The target is a sensory transduction regulator from Corynebacterium, or possibly one domain of it: MKQTNLDRVRDYFQAQEWTYTDAEDPDTIKTVFAGIAMDISYTSNTIVLFTTIGVAEIKASRFGDVLEFCEQFNNARSFPTAIAIEEPERDLAALGISYALPCQWQHTDEQFRDFLDRGILGVVNTAKAFLSEFAPEVLRQLPE

The starting design is a minibinder of 64 residues: MREPLLTFIDPSGNPAVLFPKDGKVIVIFFKDKDDPDDYTAFVMDGKKVIFYDSEDFDEDKYLN

Structure prediction before any mutation:
């Protein structure tokens, strides 16, 4: 059968000896880079990287501050997308981060890997920028 | 389980949680939010990452 674009991600991870695990959803894998966990999914001809960052010290009352961070971040950058997430049951204001790689056209392996690398780095750097502003002591405990 | 340093929630509501331990970072990916005994653990020691299913993971070593 023809390889899916998520299978291309799996092949790249295996070639790089990067660790991932399959989600229950067969179109999603889970991985960690620099202490930032993320999902990589393939849906509607698009690879999507996604994470939600919650820190106990960032209470739901800070949602407005997180929303302002997201608005300023998104205005200054073309990717990834930052979104403020309210988790009232856990008393958290969390950051969602997403990156989409359209696959309507067949990318070369070089293009595909480059776009994926940029997406992963973008998600990690956005998470760390958020932590640098809102919880720098948490950031100091993460791997480089 | 002790308090995680970071929490991640996937779109299906299944959490992942991060703990520091002895210079390492442990990330637990729960497979089912209703079954806390079924997970995958990533143990990160610098650039070295080792993957464990919950059956093979030494919780006493890493989570206590």
């Amino acid at each position: 059968m023809k390889q899916t674009n998520l299978d291309r991600v799996r092949d790249y991870f295996q070639a790089q000896e990067w660790t991932y695990t399959d989600a229950e959803d067969p179109d999603t894998i889970k991985t960690v880079f620099a202490g930032i966990a993320m999902d990589i999914s393939y849906t509607s001809n698009t690879i999507v990287l996604f994470t939600t960052i919650g820190v106990a010290e960032i209470k739901a009352s800070r949602f407005g501050d997180v929303l302002e961070f997201c608005e300023q971040f998104n205005n200054a950058r073309s990717f990834p997308t930052a979104i403020a997430i309210e988790e009232p049951e856990r008393d958290l204001a969390a950051l969602g981060i997403s990156y989409a790689l359209p696959c309507q056209w067949q990318h070369t392996d070089e293009q595909f890997r480059d776009f994926l690398d940029r997406g992963i780095l973008g998600v990690v750097n956005t998470a760390k920028a958020f932590l640098s502003e809102f919880a720098p002591e948490v950031l100091r405990q993460l791997p480089e | 389980m002790r308090e995680p340093l970071l929490t991640f929630i996937d779109p299906s509501g299944n959490p992942a949680v991060l703990f520091p331990k002895d210079g390492k970072v442990i990330v637990i990916f729960f497979k089912d939010k209703d079954d806390p005994d079924d997970y995958t653990a990533f143990v990160m020691d610098g650039k070295k990452v080792i993957f464990y299913d919950s059956e093979d993971f030494d919780e006493d070593k890493y989570l206590n």

The binder meets the target with five strands. On its first strand, L6 packs against target L131, V138 and L142, T7 pairs backbone to backbone with target G54, F8 rests on target I36, A37 and I53, and D10 forms a salt bridge with target K30. Binder V27, F29, F42 and M44 gather around target V32, while the fourth and fifth strands cover the target loop from T19 to T21. Every structure and effect described here is computed, and nothing comes from a binding measurement.

Step 1 makes the edit L5Y in the starting design, and it is computed to be unfavorable. The leucine lies against target V138 and Q141. With tyrosine the binder cannot be placed reliably, so a poor fit of the larger ring against this helix is only an inference.

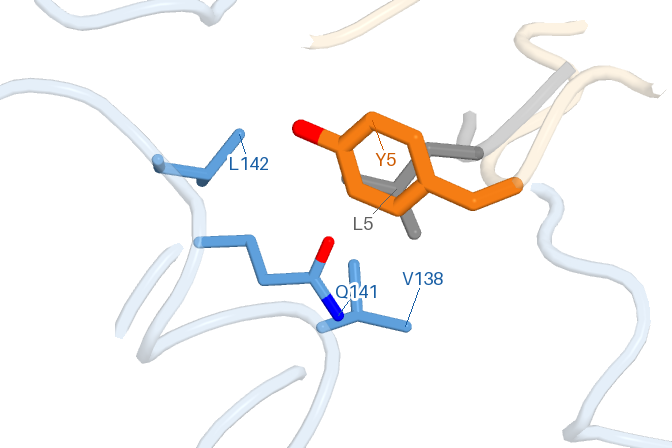
L5Y near target V138, Q141 and L142, with the old side chain gray, the new one orange and target residues blue. Each close-up shows one of several predicted models, with close polar atoms joined by dashes; the text follows the consensus of the predictions, so the two can differ.

Step 2 tries L6F, which ranks lower than the start. Leucine occupies the hydrophobic patch of target L131, V138 and L142. Phenylalanine is also hydrophobic, yet gives no dependable model of the complex, suggesting that shape matters here too.

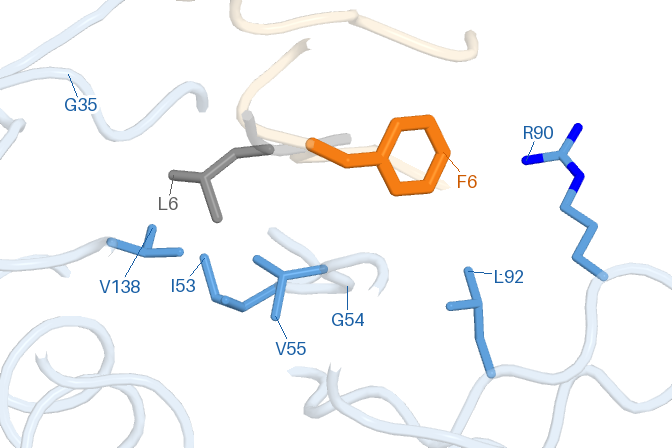
L6F with target I53, G54, V55 and V138.

Step 3 combines F42R and F51Y, and the pair is predicted to be strongly deleterious. Both phenylalanines cover target T19 and T21, and F42 also reaches target Y20 and V32. The variant's placement is uncertain. Burying a charge beside a valine could be costly, but the two effects cannot be separated.

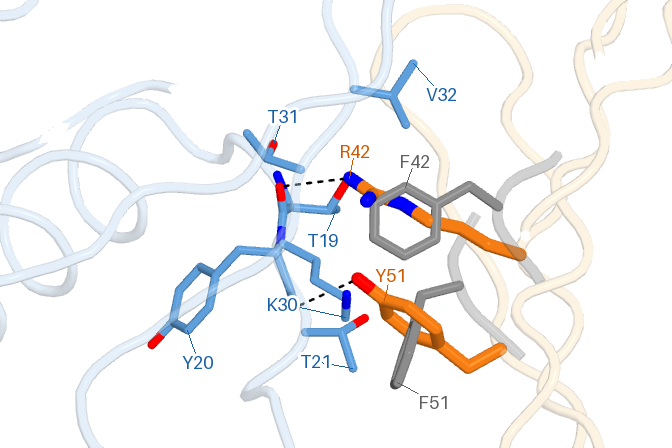
F42R and F51Y beside target T19, Y20, T21 and V32.

Step 4 introduces P20K and V25I, and the design is predicted to bind much more tightly. The proline only grazes target Q141, whereas lysine packs against it and hydrogen bonds to its backbone. Isoleucine keeps the valine's contact with target P143. Replacing proline may also help the second strand by restoring a backbone NH, though neither edit is tested alone. Both are carried forward in what becomes the current lead.

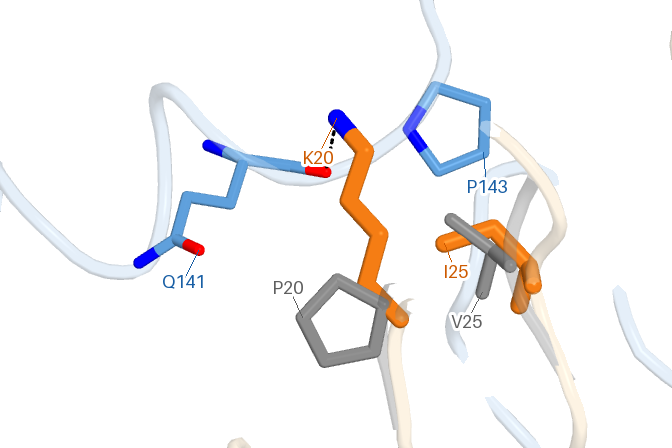
P20K and V25I with target Q141 and P143.

Step 5 adds F42Y, which is computed to be favorable and is kept. In this comparison both rings pack against target V32, so the contacts do not explain the gain. Chemically, tyrosine preserves the aromatic surface and adds a hydroxyl able to form hydrogen bonds.

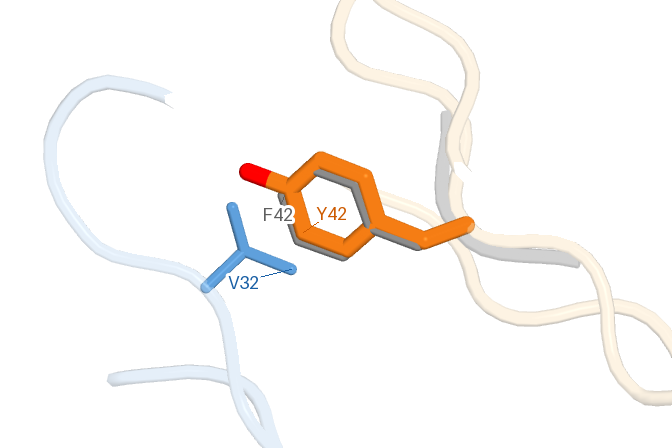
F42Y beside target V32.

Step 6 pairs F8I with the reversion Y42F and ranks far lower than the current lead. No trustworthy pose emerges. Isoleucine may fail to cover target I36, A37 and I53 as the flat ring does, but the variant also gives up the favorable tyrosine over target V32.

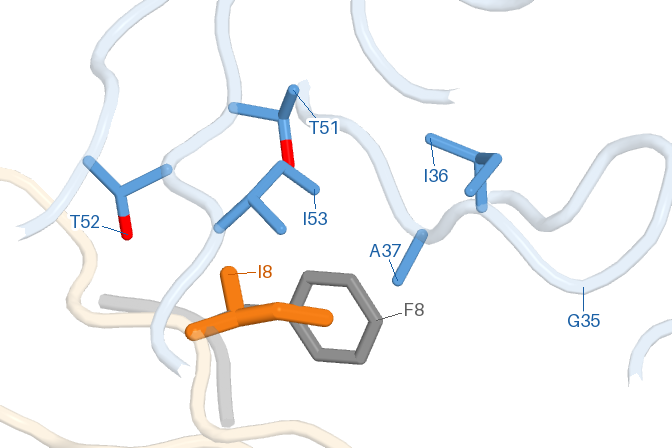
F8I with target I36, A37 and I53.

In step 7, E3F and K20Y together are predicted to be strongly deleterious. Binder position 3 lies in a loop and makes no lasting target contact with either side chain. Tyrosine at 20 only brushes target Q141, losing the lysine's packing and hydrogen bond, which makes it the likelier cause.

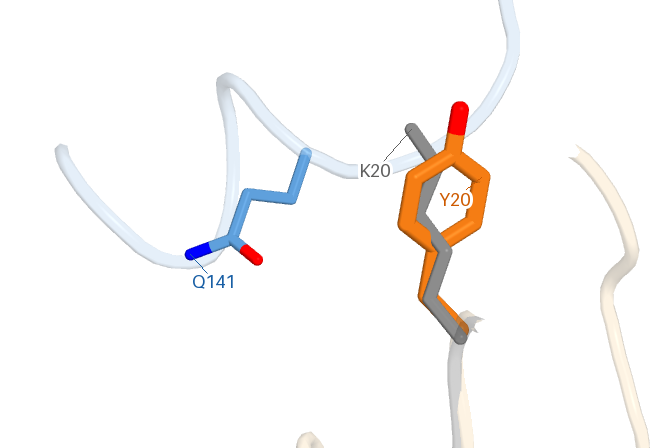
K20Y beside target Q141.

Step 8 tests L5F with F51Y, and the variant is predicted to bind much more weakly. In the current lead, L5 touches target Q141 and F51 lies across target T19, Y20 and T21. Both replacements add bulk, but the new complex is too uncertain to show where the trouble lies.

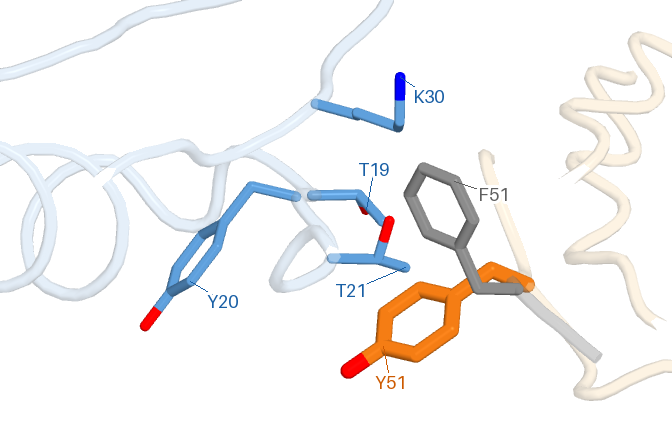
F51Y with target T19, Y20, T21 and K30.

Step 9 brings in F8R and F51H, a combination computed to be highly unfavorable. Arginine trades the ring's hydrophobic packing for a salt bridge with target D39, close to the like charge of target K30. Binder D10 loses its own bridge to that lysine, and histidine at 51 retains only target T21. The new ion pair apparently cannot repay these losses.

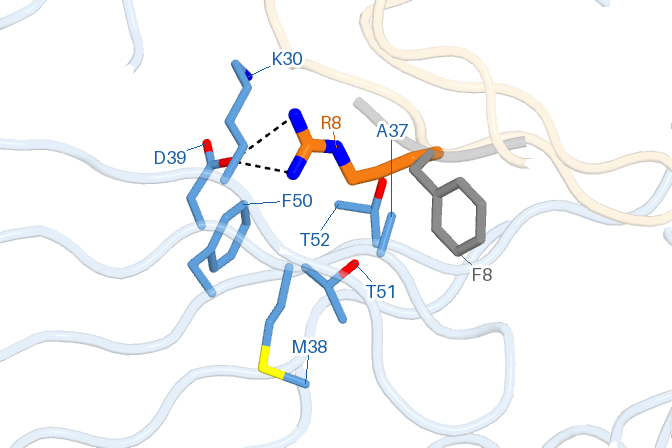
F8R among target K30, A37, D39 and F50.

Step 10 applies L5Y again, now to the current lead, and it ranks far lower. Leucine packs against target Q141 here, and tyrosine once more leaves the binding mode unresolved. The same direction in two backgrounds strengthens the inference that this ring suits the position poorly.

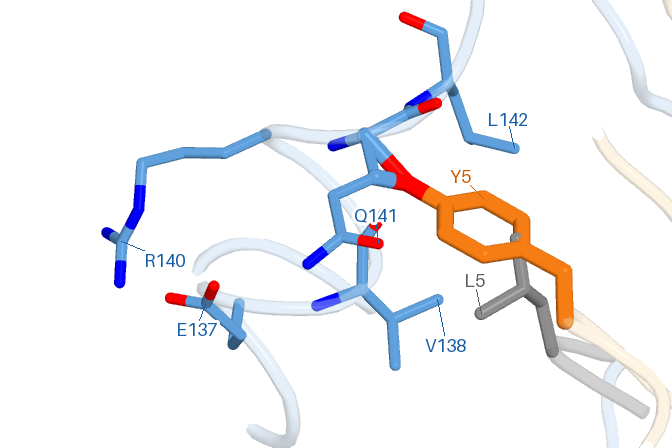
L5Y near target V138, R140, Q141 and L142.

Step 11 joins K31D to Y42F, and the predicted effect is strongly deleterious. Binder K31, in a loop, forms a salt bridge with target E24, while aspartate carries the same charge as that glutamate and hardly reaches it. Phenylalanine at 42 packs against target T19 to T21 and V32 but lacks the hydroxyl. Both edits plausibly contribute.

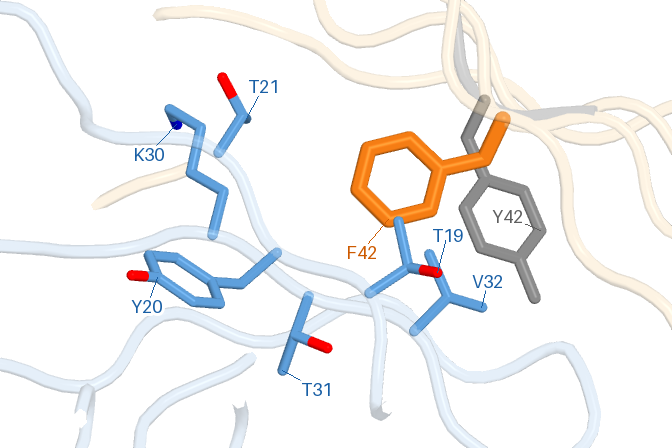
Y42F with target T19, Y20, T21 and V32.

With V49T and F51E, both on the fifth strand, step 12 is predicted to bind much more weakly. Packing at 49 against target T19, and at 51 against target T19 to T21, fades to glancing contact. The bridge from binder K31 to target E24 also disappears. Two more polar side chains, one of them charged, probably make a poor cover for this loop.

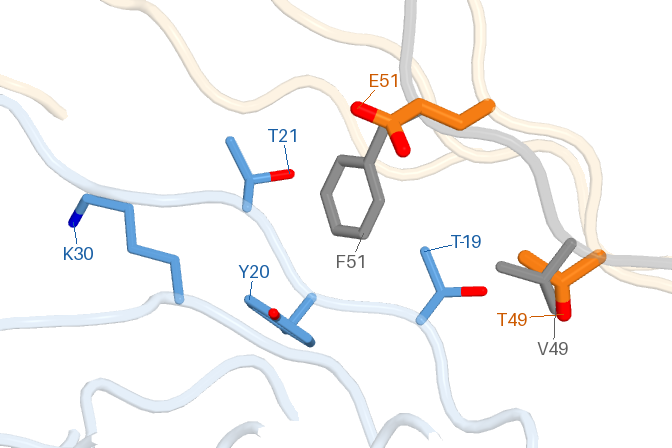
V49T and F51E beside target T19, Y20 and T21.

Step 13 makes V17Y and F51V, which together are predicted to be beneficial, and both enter the current lead. Position 17, on the second strand, has no stable target contact before or after, and valine at 51 only skims the loop that phenylalanine covered. Binder Y42, however, gains packing against target T19 and Y20 and a hydrogen bond to the backbone of target T21. A smaller neighbor may let it settle there, although an indirect effect of Y17 is also possible. The gain comes despite losing a hydrogen bond from binder T7 to target G54 and the contact of binder M44 with target P143.

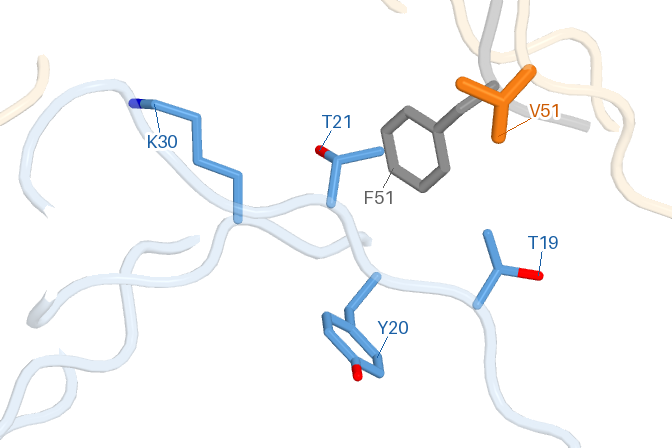
F51V with target T19, Y20, T21 and K30.

Step 14, I9K with T40S, is predicted to be neutral, so neither edit is kept. Position 9 exchanges a backbone hydrogen bond to target T52 for a salt bridge with target E87, near the positive target R90. Serine at 40 gives up a marginal contact with target T21. Gains and losses may simply cancel.

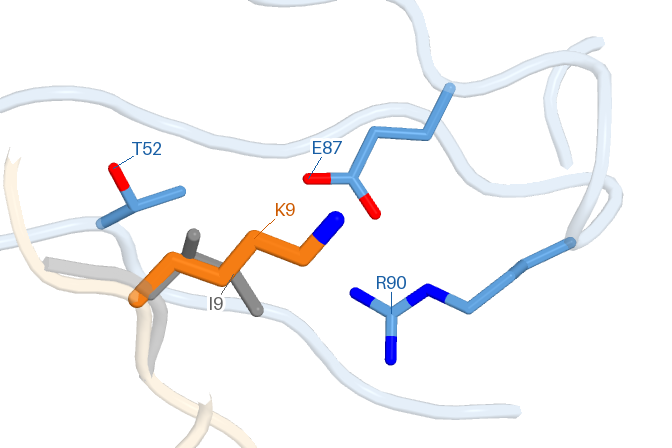
I9K among target T52, E87 and R90.

Step 15 is the single edit L6K, computed to be highly unfavorable. It puts a charge where leucine meets target L131, V138 and L142, and the binder no longer docks convincingly. Taken with step 2, this suggests that the patch prefers a side chain that is both nonpolar and compact.

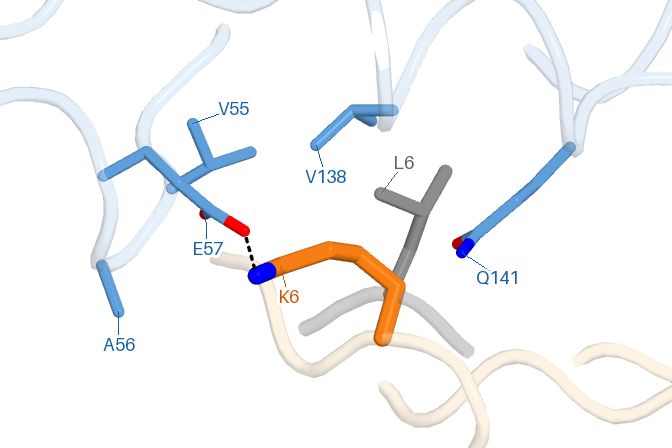
L6K, with the old binder laid onto the new pose, and target V55, A56, E57, V138 and Q141.

In step 16, T7D ranks far lower than the current lead. Aspartate keeps the backbone pairing with target G54 and adds a salt bridge to target R90, while binder K31 loses touch with target E24. These contacts do not readily explain so large a drop. Aspartate favors strands less than threonine does and is costly to desolvate, and either could matter.

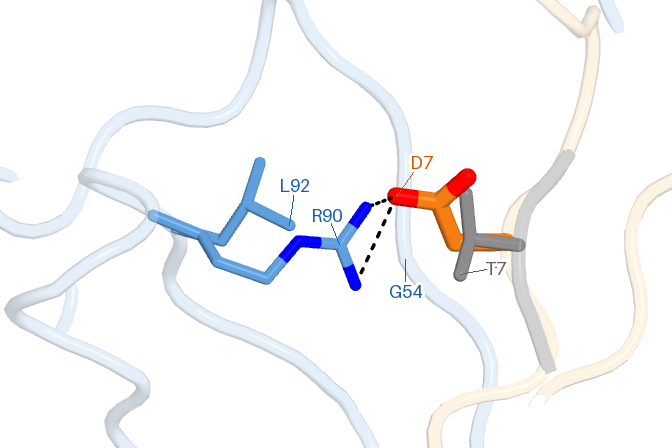
T7D with target G54, R90 and L92.

Step 17 combines V27L and K31H, with an effect predicted to be neutral, and the current lead stands. Leucine on the third strand reaches target A37 as well as V32, and histidine packs against target E24 as lysine does. Meanwhile binder F29 loses target V32 and binder L18 loses target L142, so packing seems to be redistributed with little net change.

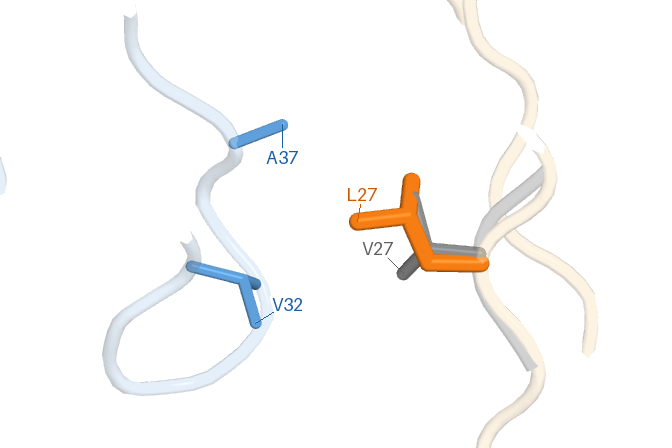
V27L beside target V32 and A37.

The best design overall is that of step 13, which carries V17Y, P20K, V25I, F42Y and F51V, ranks far higher than the start and has a confidently predicted interface: MREPLLTFIDPSGNPAYLFKKDGKIIVIFFKDKDDPDDYTAYVMDGKKVIVYDSEDFDEDKYLN

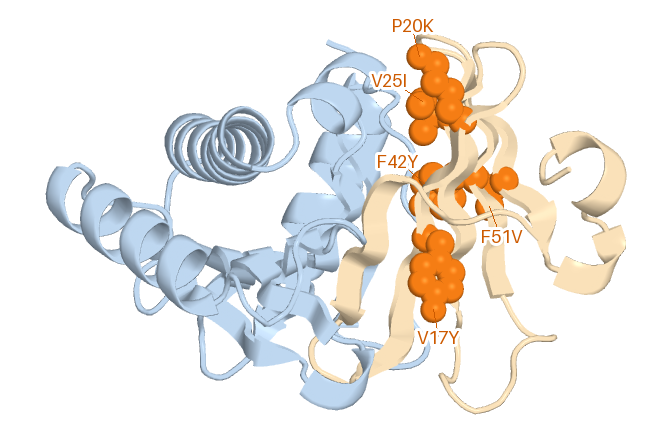
The final complex, with the target pale blue, the binder pale orange and side chains that differ from the start as orange spheres.

The predictions favor a binder whose first strand pairs with target G54 through threonine at 7, with leucine at 5 against target Q141, leucine at 6 in the hydrophobic patch, and probably phenylalanine at 8 over target I36, A37 and I53. They favor lysine at 20 together with isoleucine at 25, facing target Q141 and P143. Around target V32 they support nonpolar packing, with tyrosine at 42 also hydrogen bonding to target T21. Position 51 can be as small as valine, at least alongside Y17 and Y42.

They disfavor aromatic rings at binder positions 5 and 6, lysine at 6 and aspartate at 7. Paired edits also caution, less directly, against arginine at 8 or 42 and acidic residues at 31 or 51. No variant that adds a salt bridge ranks higher, so the modelled site appears to reward well-fitted packing and hydrogen bonds to its backbone more than extra ion pairs.